# Nanobody interface with an Acalypheae lipid-transfer protein

## The starting design and its site

The starting design is a 126-residue nanobody (VHH) that sits against helices and adjoining loops of a non-specific lipid-transfer protein from Acalypheae. All structures and binding outcomes described here come from computational prediction, and none has been measured.

Target sequence: MRHLAGLLTILMLILGSAAGDPLPPCTVIVNQLNPCVPFLTRNVATPSQTCCGGVRYLANYSSSKGDRISICQCIEGSQSMFPLIDFSLISNLPASCSVPITLPKITPTFDCSTV

Starting nanobody: QVQLQESGGGLVQAGGSLRLSCAASGNIDDFFVMGWYRQAPGKERELVASILQGGIKAYADSVKGRFTISRDNAKNTVYLQMNSLKPEDTAVYYCAAFNLSTKSSRVSPGGITDYWGQGTQVTVSS

Folding the sequences together gives this model.
Amino acid sequence: MRHLAGLLTILMLILGSAAGDPLPPCTVIVNQLNPCVPFLTRNVATPSQTCCGGVRYLANYSSSKGDRISICQCIEGSQSMFPLIDFSLISNLPASCSVPITLPKITPTFDCSTV
Amino acid sequence: QVQLQESGGGLVQAGGSLRLSCAASGNIDDFFVMGWYRQAPGKERELVASILQGGIKAYADSVKGRFTISRDNAKNTVYLQMNSLKPEDTAVYYCAAFNLSTKSSRVSPGGITDYWGQGTQVTVSS
């Protein structure tokens, strides 16, 4: 029984698939976009491959309105930590990365409930 | 409780260099963002340079090419190397560190925790 319960716990961790996984904490969400900072500060014209990998990661959560709202709120709520970022450029990332999702034009007053 | 202590400020002639240090009592790997801010008399505090948890750096346009932010995890310290200093760089420089709440997929108004040093004066004479 103890051995089986431990095995089941390990199996659940191994089989935790990306499809249908719960949305990770905001620190993970914002960290996915950290490589995008050179693009979001206008230091480079196009996002890096690592930046676009982060955008693809977030795209896995784009089908749920609740998850889209939560991602939007994580990005919006983190703005004070990144005063050099033009957060409105986040909406340009999907097209620049060839990822078929929509990200909002984040402004200080953007309403995340509309995503 | 995290404490940040700045050092390395002082008086320097224009064109000179200074290196600021920010020693942290907590593990600097735990902070989401660390940075240097400055405040000149009668002006608002502004971000000068930041370094993200993954090592990505950002600089204000006014200091690009002259200032370099770095960190040394073994010494638990963040640095600002300031070269080609100008009288306009005269300010009190503050080290800051930020954490983001990890308990939720949402950021609430209290979801960011900030820590600030006491500041170190940098004066650049013409």
């Amino acid at each position: 029984m103890r051995h089986l319960a431990g095995l089941l716990t390990i199996l659940m961790l191994i089989l935790g698939s990306a499809a249908g996984d719960p949305l990770p904490p905001c620190t993970v969400i914002v960290n996915q976009l950290n490589p995008c900072v050179p693009f979001l500060t206008r230091n480079v014209a196009t996002p890096s491959q690592t930046c676009c990998g982060g955008v693809r990661y977030l795209a896995n959560y784009s089908s749920s309105k609740g998850d889209r709202i939560s991602i939007c709120q994580c990005i919006e709520g983190s703005q004070s930590m990144f005063p050099l970022i033009d957060f409105s450029l986040i909406s340009n990332l999907p097209a620049s990365c060839s990822v078929p999702i929509t990200l909002p034009k984040i402004t200080p007053t953007f309403d995340c409930s509309t995503v | 409780q995290v404490q940040l202590q700045e050092s390395g400020g002082g008086l320097v002639q224009a064109g000179g260099s200074l290196r600021l240090s920010c020693a942290a009592s907590g593990n600097i790997d735990d902070f989401f963002v660390m940075g240097w801010y400055r405040q000149a008399p009668g002006k608002e505090r502004e971000l000068v340079a930041s370094i993200l948890q993954g090592g990505i750096k950002a600089y204000a346009d006014s200091v690009k090419g002259r200032f370099t932010i770095s960190r040394d995890n073994a010494k638990n310290t963040v640095y600002l190397q300031m070269n080609s200093l100008k009288p306009e760089d005269t300010a009190v420089y503050y080290c800051a560190a930020f954490n983001l709440s990890t308990k939720s997929s949402r950021v609430s108004p209290g979801g960011i925790t900030d820590y600030w040093g006491q500041g170190t004066q940098v004066t650049v004479s013409s």

Residues are numbered sequentially along each chain, without an antibody numbering scheme.

The nanobody gathers nonpolar side chains around target M81 and F82. From CDR1, F32 lies against both and also reaches target T27, V30 and N31, while its neighbour V33 meets F82. From CDR3, F98, L100 and I112 converge on M81. Binder L100 also covers target C26 and T27, and binder T102 rests on T27.

CDR2 and the framework extend the site. Binder L52 sits against target N34 and F82, binder I56 against target V37, and binder L47 against target P83 and L84. Framework K64 forms a hydrogen bond to target N43.

Each round applies substitutions to the incumbent, the best design so far, and is judged against it.

## CDR3 and CDR1 along target C26 to N34

Round 1 makes T102S/P109G in CDR3, and the modelled interface improves. Serine lacks the methyl group of threonine, and binder position 102 loses its contact with target T27. P109 has no consistent target partner, whereas the glycine replacing it grazes target C26. These contacts do not explain the gain. Removing a proline may let the loop settle more comfortably, but neither substitution is tested alone. Both are carried forward in the new incumbent.

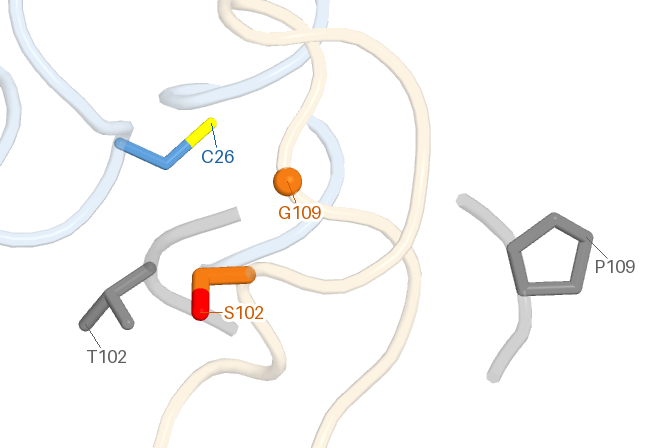
T102S/P109G near target C26, with the old binder laid onto the new pose, old side chains in gray, new ones in orange and target residues in blue. Only one of the repeated predictions is pictured each time, with dashes for its possible hydrogen bonds; the text follows the consensus of the predictions, so the two can differ.

With F32M in round 2, predicted affinity increases greatly. The methionine keeps the phenylalanine's contacts with target T27, V30 and M81 but gives up N31 and F82. Elsewhere, binder Q53 gains a backbone hydrogen bond to target N34, and binder L100 comes away from target T27 and V30. A plausible reading is that a flexible, unbranched side chain covers this nonpolar patch with less crowding than a rigid ring, letting CDR2 settle against the helix. A residue can evidently touch less of the target and still suit it better. M32 joins the incumbent.

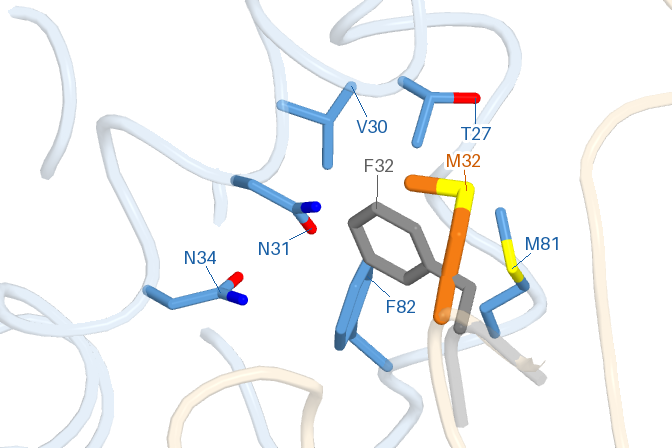
F32M with target T27, V30, N31, N34, M81 and F82.

## The flanks of CDR2 and CDR3

Round 3 tries A58V/N99I, which comes out behind in the prediction. Binder A58 only skims target V37 and L84, and the larger valine makes fuller contact with L84. Binder N99 has a marginal contact with target M81 that isoleucine does not keep. Binder M32 also picks up target N31, and binder L52 picks up V37, so the contacts offer no clear reason for the decline. The pair is dropped.

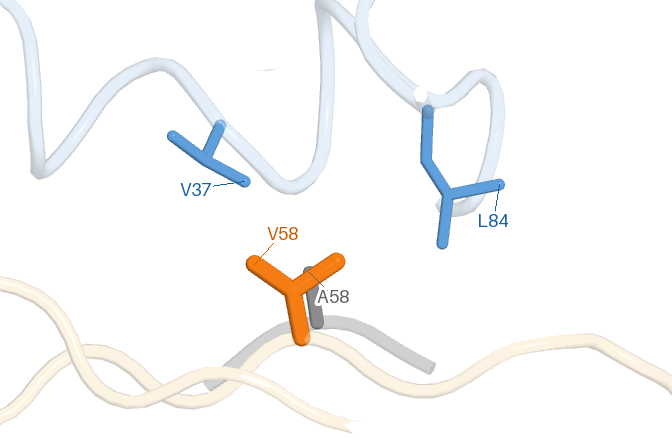
A58V beside target V37 and L84.

In round 4, V107G leaves computed binding about level. The binder's valine brushes target S70 and Q73, and glycine still brushes Q73. Binder L100 gains target V30, while binder V33 loses M81 and binder I112 loses S78. Removing the side chain has little net effect, which suggests that position 107 is peripheral. The incumbent keeps V107.

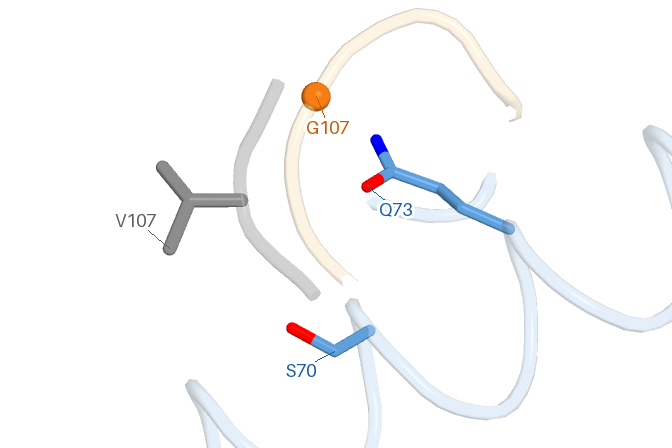
V107G beside target S70 and Q73.

Round 5 introduces I112V, and predicted affinity is essentially unchanged. Isoleucine spans target S78 and M81, while valine, one carbon shorter, reaches only M81. Binder L100 adds a contact with target T27. The S78 contact appears dispensable when a branched nonpolar residue still meets M81, but the substitution brings no advantage and is not kept.

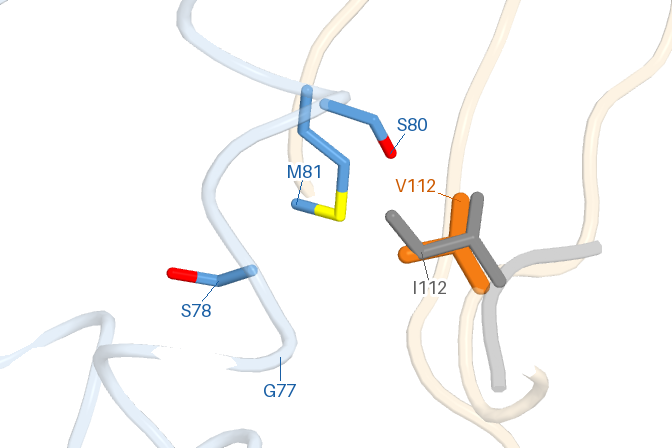
I112V with target G77, S78, S80 and M81.

A58V/I112V, in round 6, also comes out about even with the incumbent. As before, binder V58 rests on target L84 and binder V112 holds M81 without S78. Binder L52 gains target V37, and binder L100 gains T27. Since I112V is neutral alone, A58V seems to add little despite its closer fit. That points toward N99I as the liability in round 3, although it is never tested alone. Neither valine is adopted.

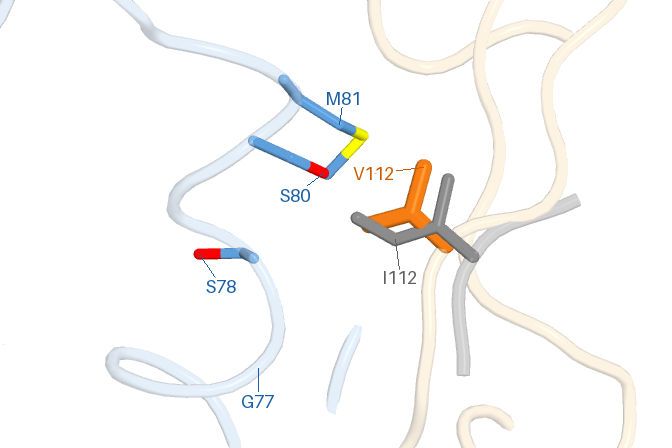
I112V from the A58V/I112V pair, with target G77, S78, S80 and M81.

Round 7 pairs K57T/S108G, and the modelled interface neither improves nor deteriorates appreciably. Neither binder position holds a lasting contact with the target before or after. Losing a charge at one and a hydroxyl at the other probably matters little for that reason. The incumbent stands.

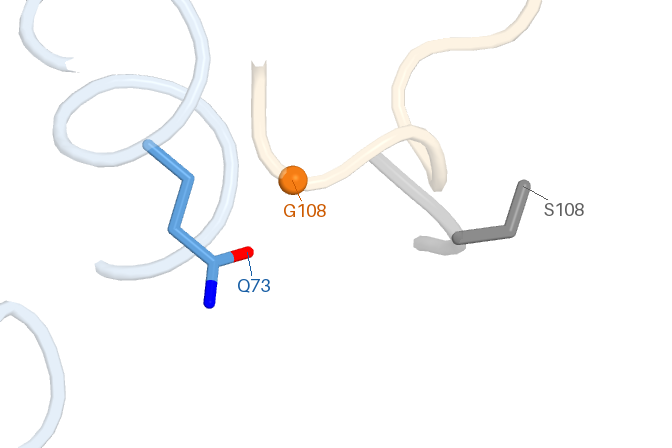
S108G near target Q73, with the old binder laid onto the new pose.

## CDR2 at target N34 and F82

Round 8 makes L52T, and computed binding goes down sharply. The binder's leucine bridges target N34 and F82. Threonine stays against N34 but no longer reaches the F82 ring, and the backbone hydrogen bond between binder Q53 and target N34 disappears. The likely cause is that a shorter, more polar side chain cannot cover the aromatic surface or hold the neighbouring backbone in place. L52 is retained.

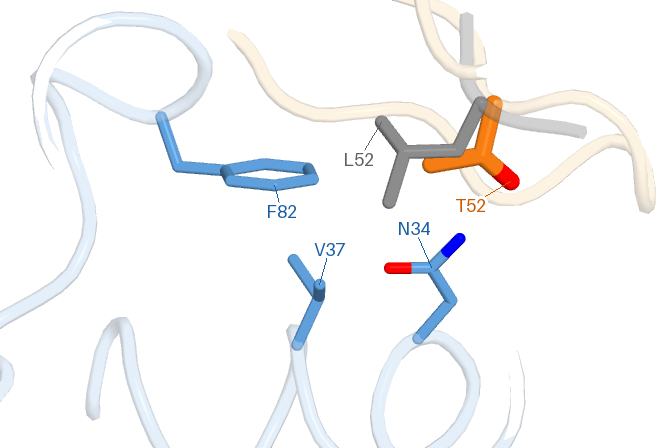
L52T with target N34, V37 and F82.

## CDR3 around target C26 and M81

S105Q in round 9 produces no clear change in predicted affinity. Binder S105 lies at the fringe of target C26, S70 and C74. The longer glutamine skirts target L23, P24, P25, C26 and S70 without settling firmly on any, and binder I112 loses target S78. Spreading glancing contacts over more of the surface appears to buy nothing, and serine stays.

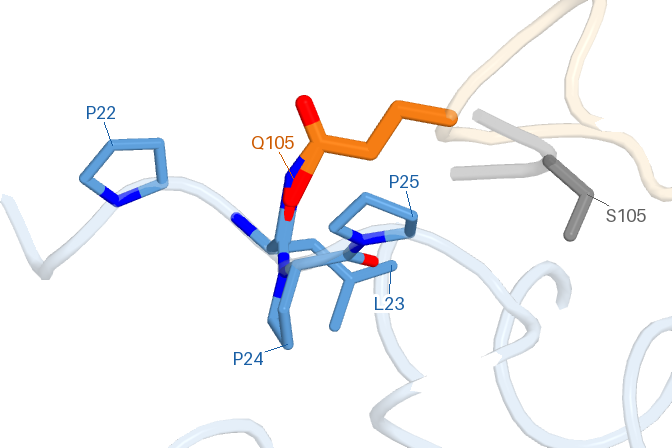
S105Q near target P22, L23, P24 and P25, with the old binder laid onto the new pose.

Round 10 tests F98L, and the modelled interface deteriorates severely. Both side chains contact target M81, and the only loss elsewhere is between binder I112 and target S78. That same loss is tolerated in earlier rounds, so the contacts alone do not account for the result. The broad, flat ring may support the methionine or brace CDR3 in a way that leucine cannot. The incumbent keeps F98.

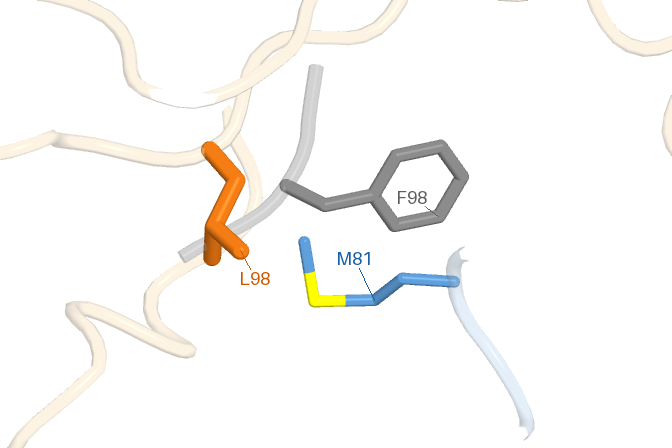
F98L beside target M81.

For A58V/S105P in round 11, the prediction is roughly a tie. Binder V58 again meets target L84, and proline replaces the light contacts of binder S105 with a firmer one at target Q73. Binder L100 gains target V30, while binder I112 loses S78. Closer contact at these edges yields no net benefit, and the pair is not carried forward.

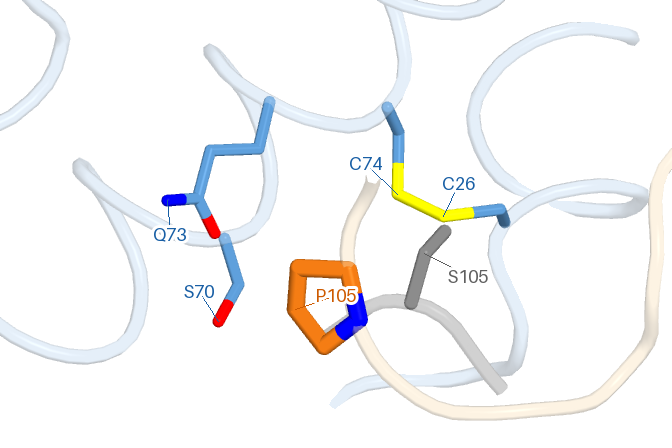
S105P with target C26, S70, Q73 and C74.

## CDR1 and CDR2 along target T27 to V37

Round 12 makes M32S, and predicted affinity decreases. Serine retains target M81 but leaves T27 and V30. Binder L100 takes up contact with both, evidently without making up the difference. Together with round 2, this suggests that position 32 needs enough nonpolar length to reach the helix, in a slimmer and more adaptable form than phenylalanine. Methionine remains in the incumbent.

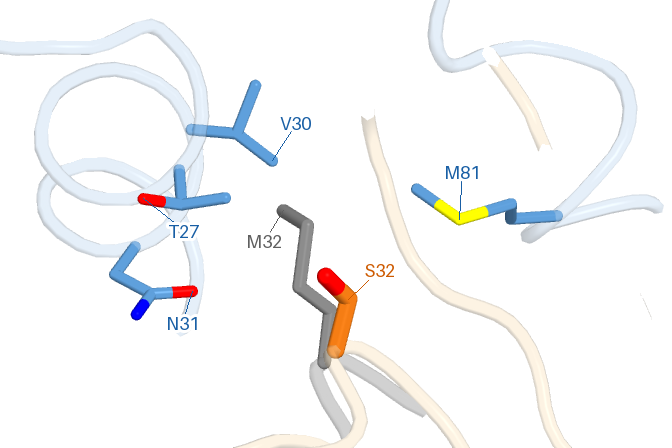
M32S with target T27, V30, N31 and M81.

In round 13, L52V/I56G comes out far behind in the prediction. Binder V52 keeps target N34 and F82 and adds V37, but glycine gives up the hold that binder I56 has on target P35 and V37. The backbone hydrogen bond from binder Q53 to target N34 is lost, as it is with L52T. New contacts from binder A58 to target L84, and from binder L100 to T27 and V30, do not compensate. Shortening position 52, stripping position 56 or both could be responsible, and neither substitution is kept.

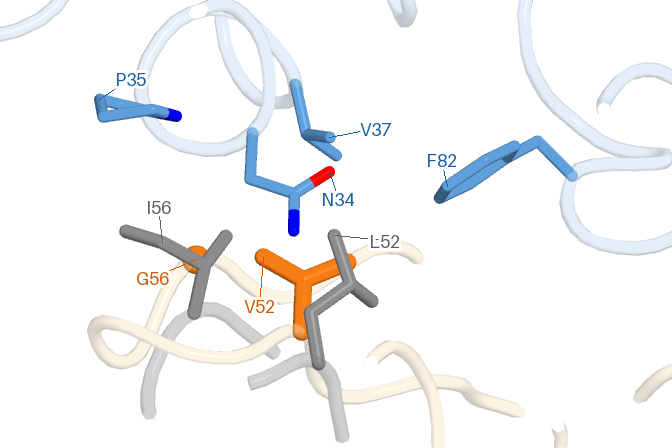
L52V/I56G with target N34, P35, V37 and F82.

## The CDR loops around target T27 and M81

With L100N in round 14, computed binding goes down steeply. In the incumbent, this leucine lies against target C26 and M81, both nonpolar, sulfur-containing residues. The variant cannot be placed reliably on the target, so its contacts are unknown. Asparagine is close to leucine in size, which suggests that the trouble is polarity: an amide is costly to bury without hydrogen-bond partners. L100 stays.

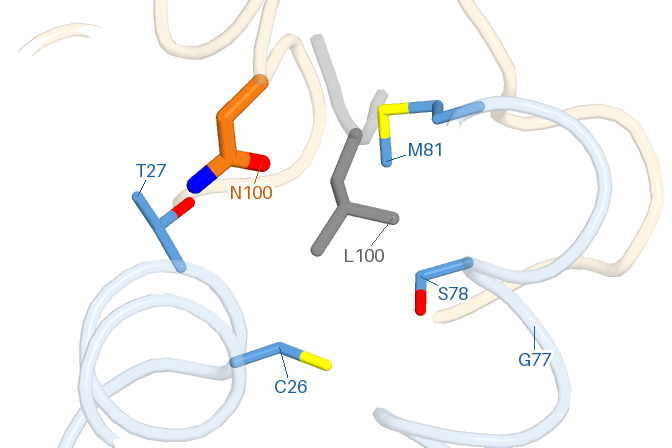
L100N with target C26, T27, G77, S78 and M81, the variant laid onto the earlier design's pose.

Round 15 combines S105P/I112V, and predicted affinity holds about steady. Here binder P105 sits against target C26 and C74, whereas in round 11 it meets Q73. Binder V112 again keeps target M81 and lets go of S78. Serine, glutamine and proline all appear acceptable at position 105, as might be expected at a loosely held rim. The incumbent is unchanged.

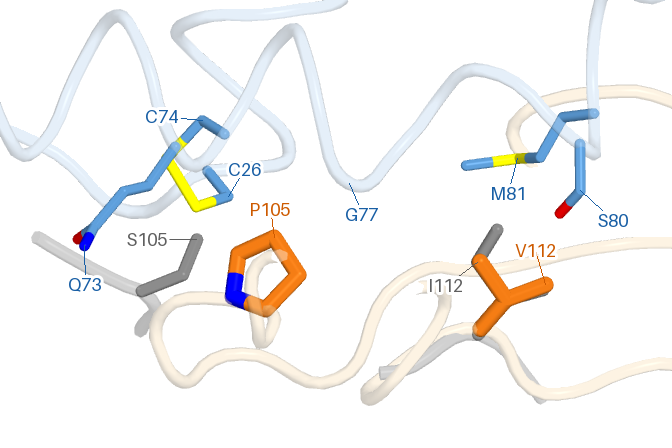
S105P/I112V with target C26, Q73, C74, G77, S80 and M81, the old binder laid onto the new pose.

Under M32Y/Q53N in round 16, the modelled interface deteriorates greatly. In the incumbent, M32 covers target T27, V30 and M81, while Q53 forms a hydrogen bond to target N31 and a backbone hydrogen bond to N34. No dependable arrangement emerges for the variant. Tyrosine may bring back the crowding suspected for phenylalanine, and the shorter asparagine may fail to reach N31, but their effects cannot be separated. Both are discarded.

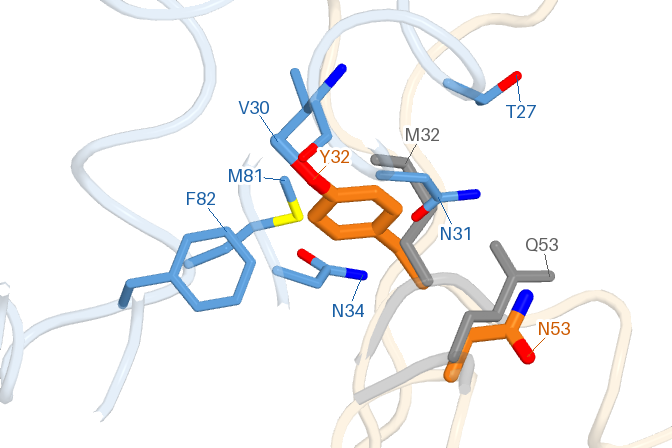
M32Y/Q53N with target T27, V30, N31, N34, M81 and F82.

Round 17 tries F98L/S104K, and predicted affinity decreases sharply. Before the change, binder F98 rests on target M81 and binder S104 just grazes target P25. Afterward, the position of the nanobody is too uncertain for contacts to be read. F98L alone causes a large decline in round 10 and could explain this one, leaving the effect of the lysine unknown. The pair is not adopted.

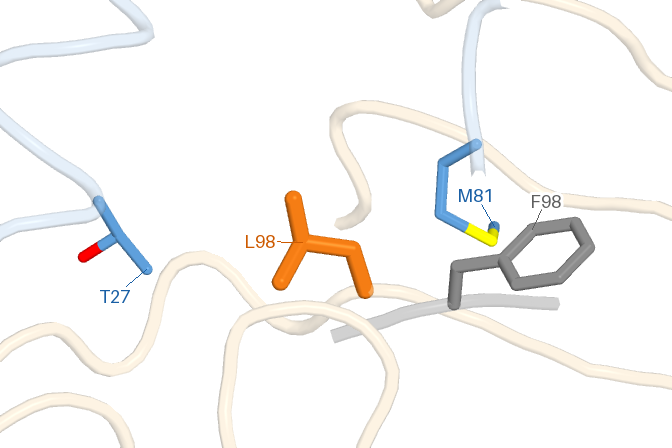
F98L with target T27 and M81.

## The whole interface

The best design overall is the incumbent from round 2, which carries F32M/T102S/P109G. It comes out far ahead of the starting design in the prediction, and its interface is modelled with confidence.

Final nanobody: QVQLQESGGGLVQAGGSLRLSCAASGNIDDFMVMGWYRQAPGKERELVASILQGGIKAYADSVKGRFTISRDNAKNTVYLQMNSLKPEDTAVYYCAAFNLSSKSSRVSGGGITDYWGQGTQVTVSS

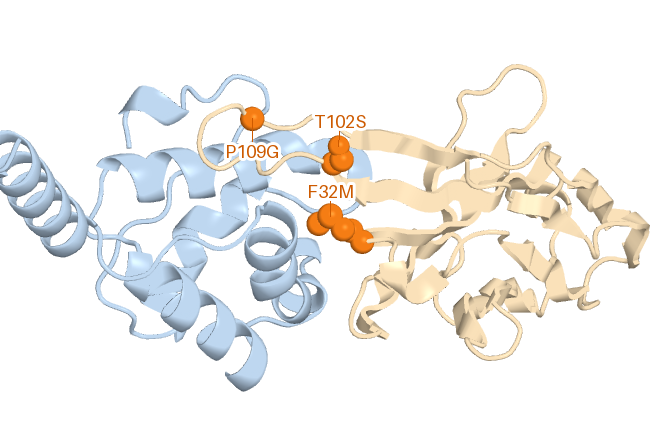
The whole final complex, with the target in pale blue, the binder in pale orange and the side chains that differ from the start as orange spheres.

The predictions favor a binder that surrounds target M81 and F82 with well-fitted nonpolar side chains. That means a flexible methionine at binder position 32, an aromatic ring at 98 and leucines at 52 and 100, with isoleucine or valine serving about equally at 112. In CDR2, the favored arrangement also has I56 over target P35 and V37, and Q53 hydrogen-bonded to target N31 and N34, though neither is varied alone. Binder V33, L47 and K64 complete the modelled interface and remain untested. Binder S102 and G109 are supported only as a pair.

The changes to avoid, by the same predictions, are serine or a bulky ring at binder position 32, threonine at 52, leucine at 98 and a polar amide at 100, along with the pairs L52V/I56G, M32Y/Q53N and A58V/N99I. Binder positions 57, 58, 105, 107 and 108 appear more tolerant, but none of the substitutions tried there raises computed binding.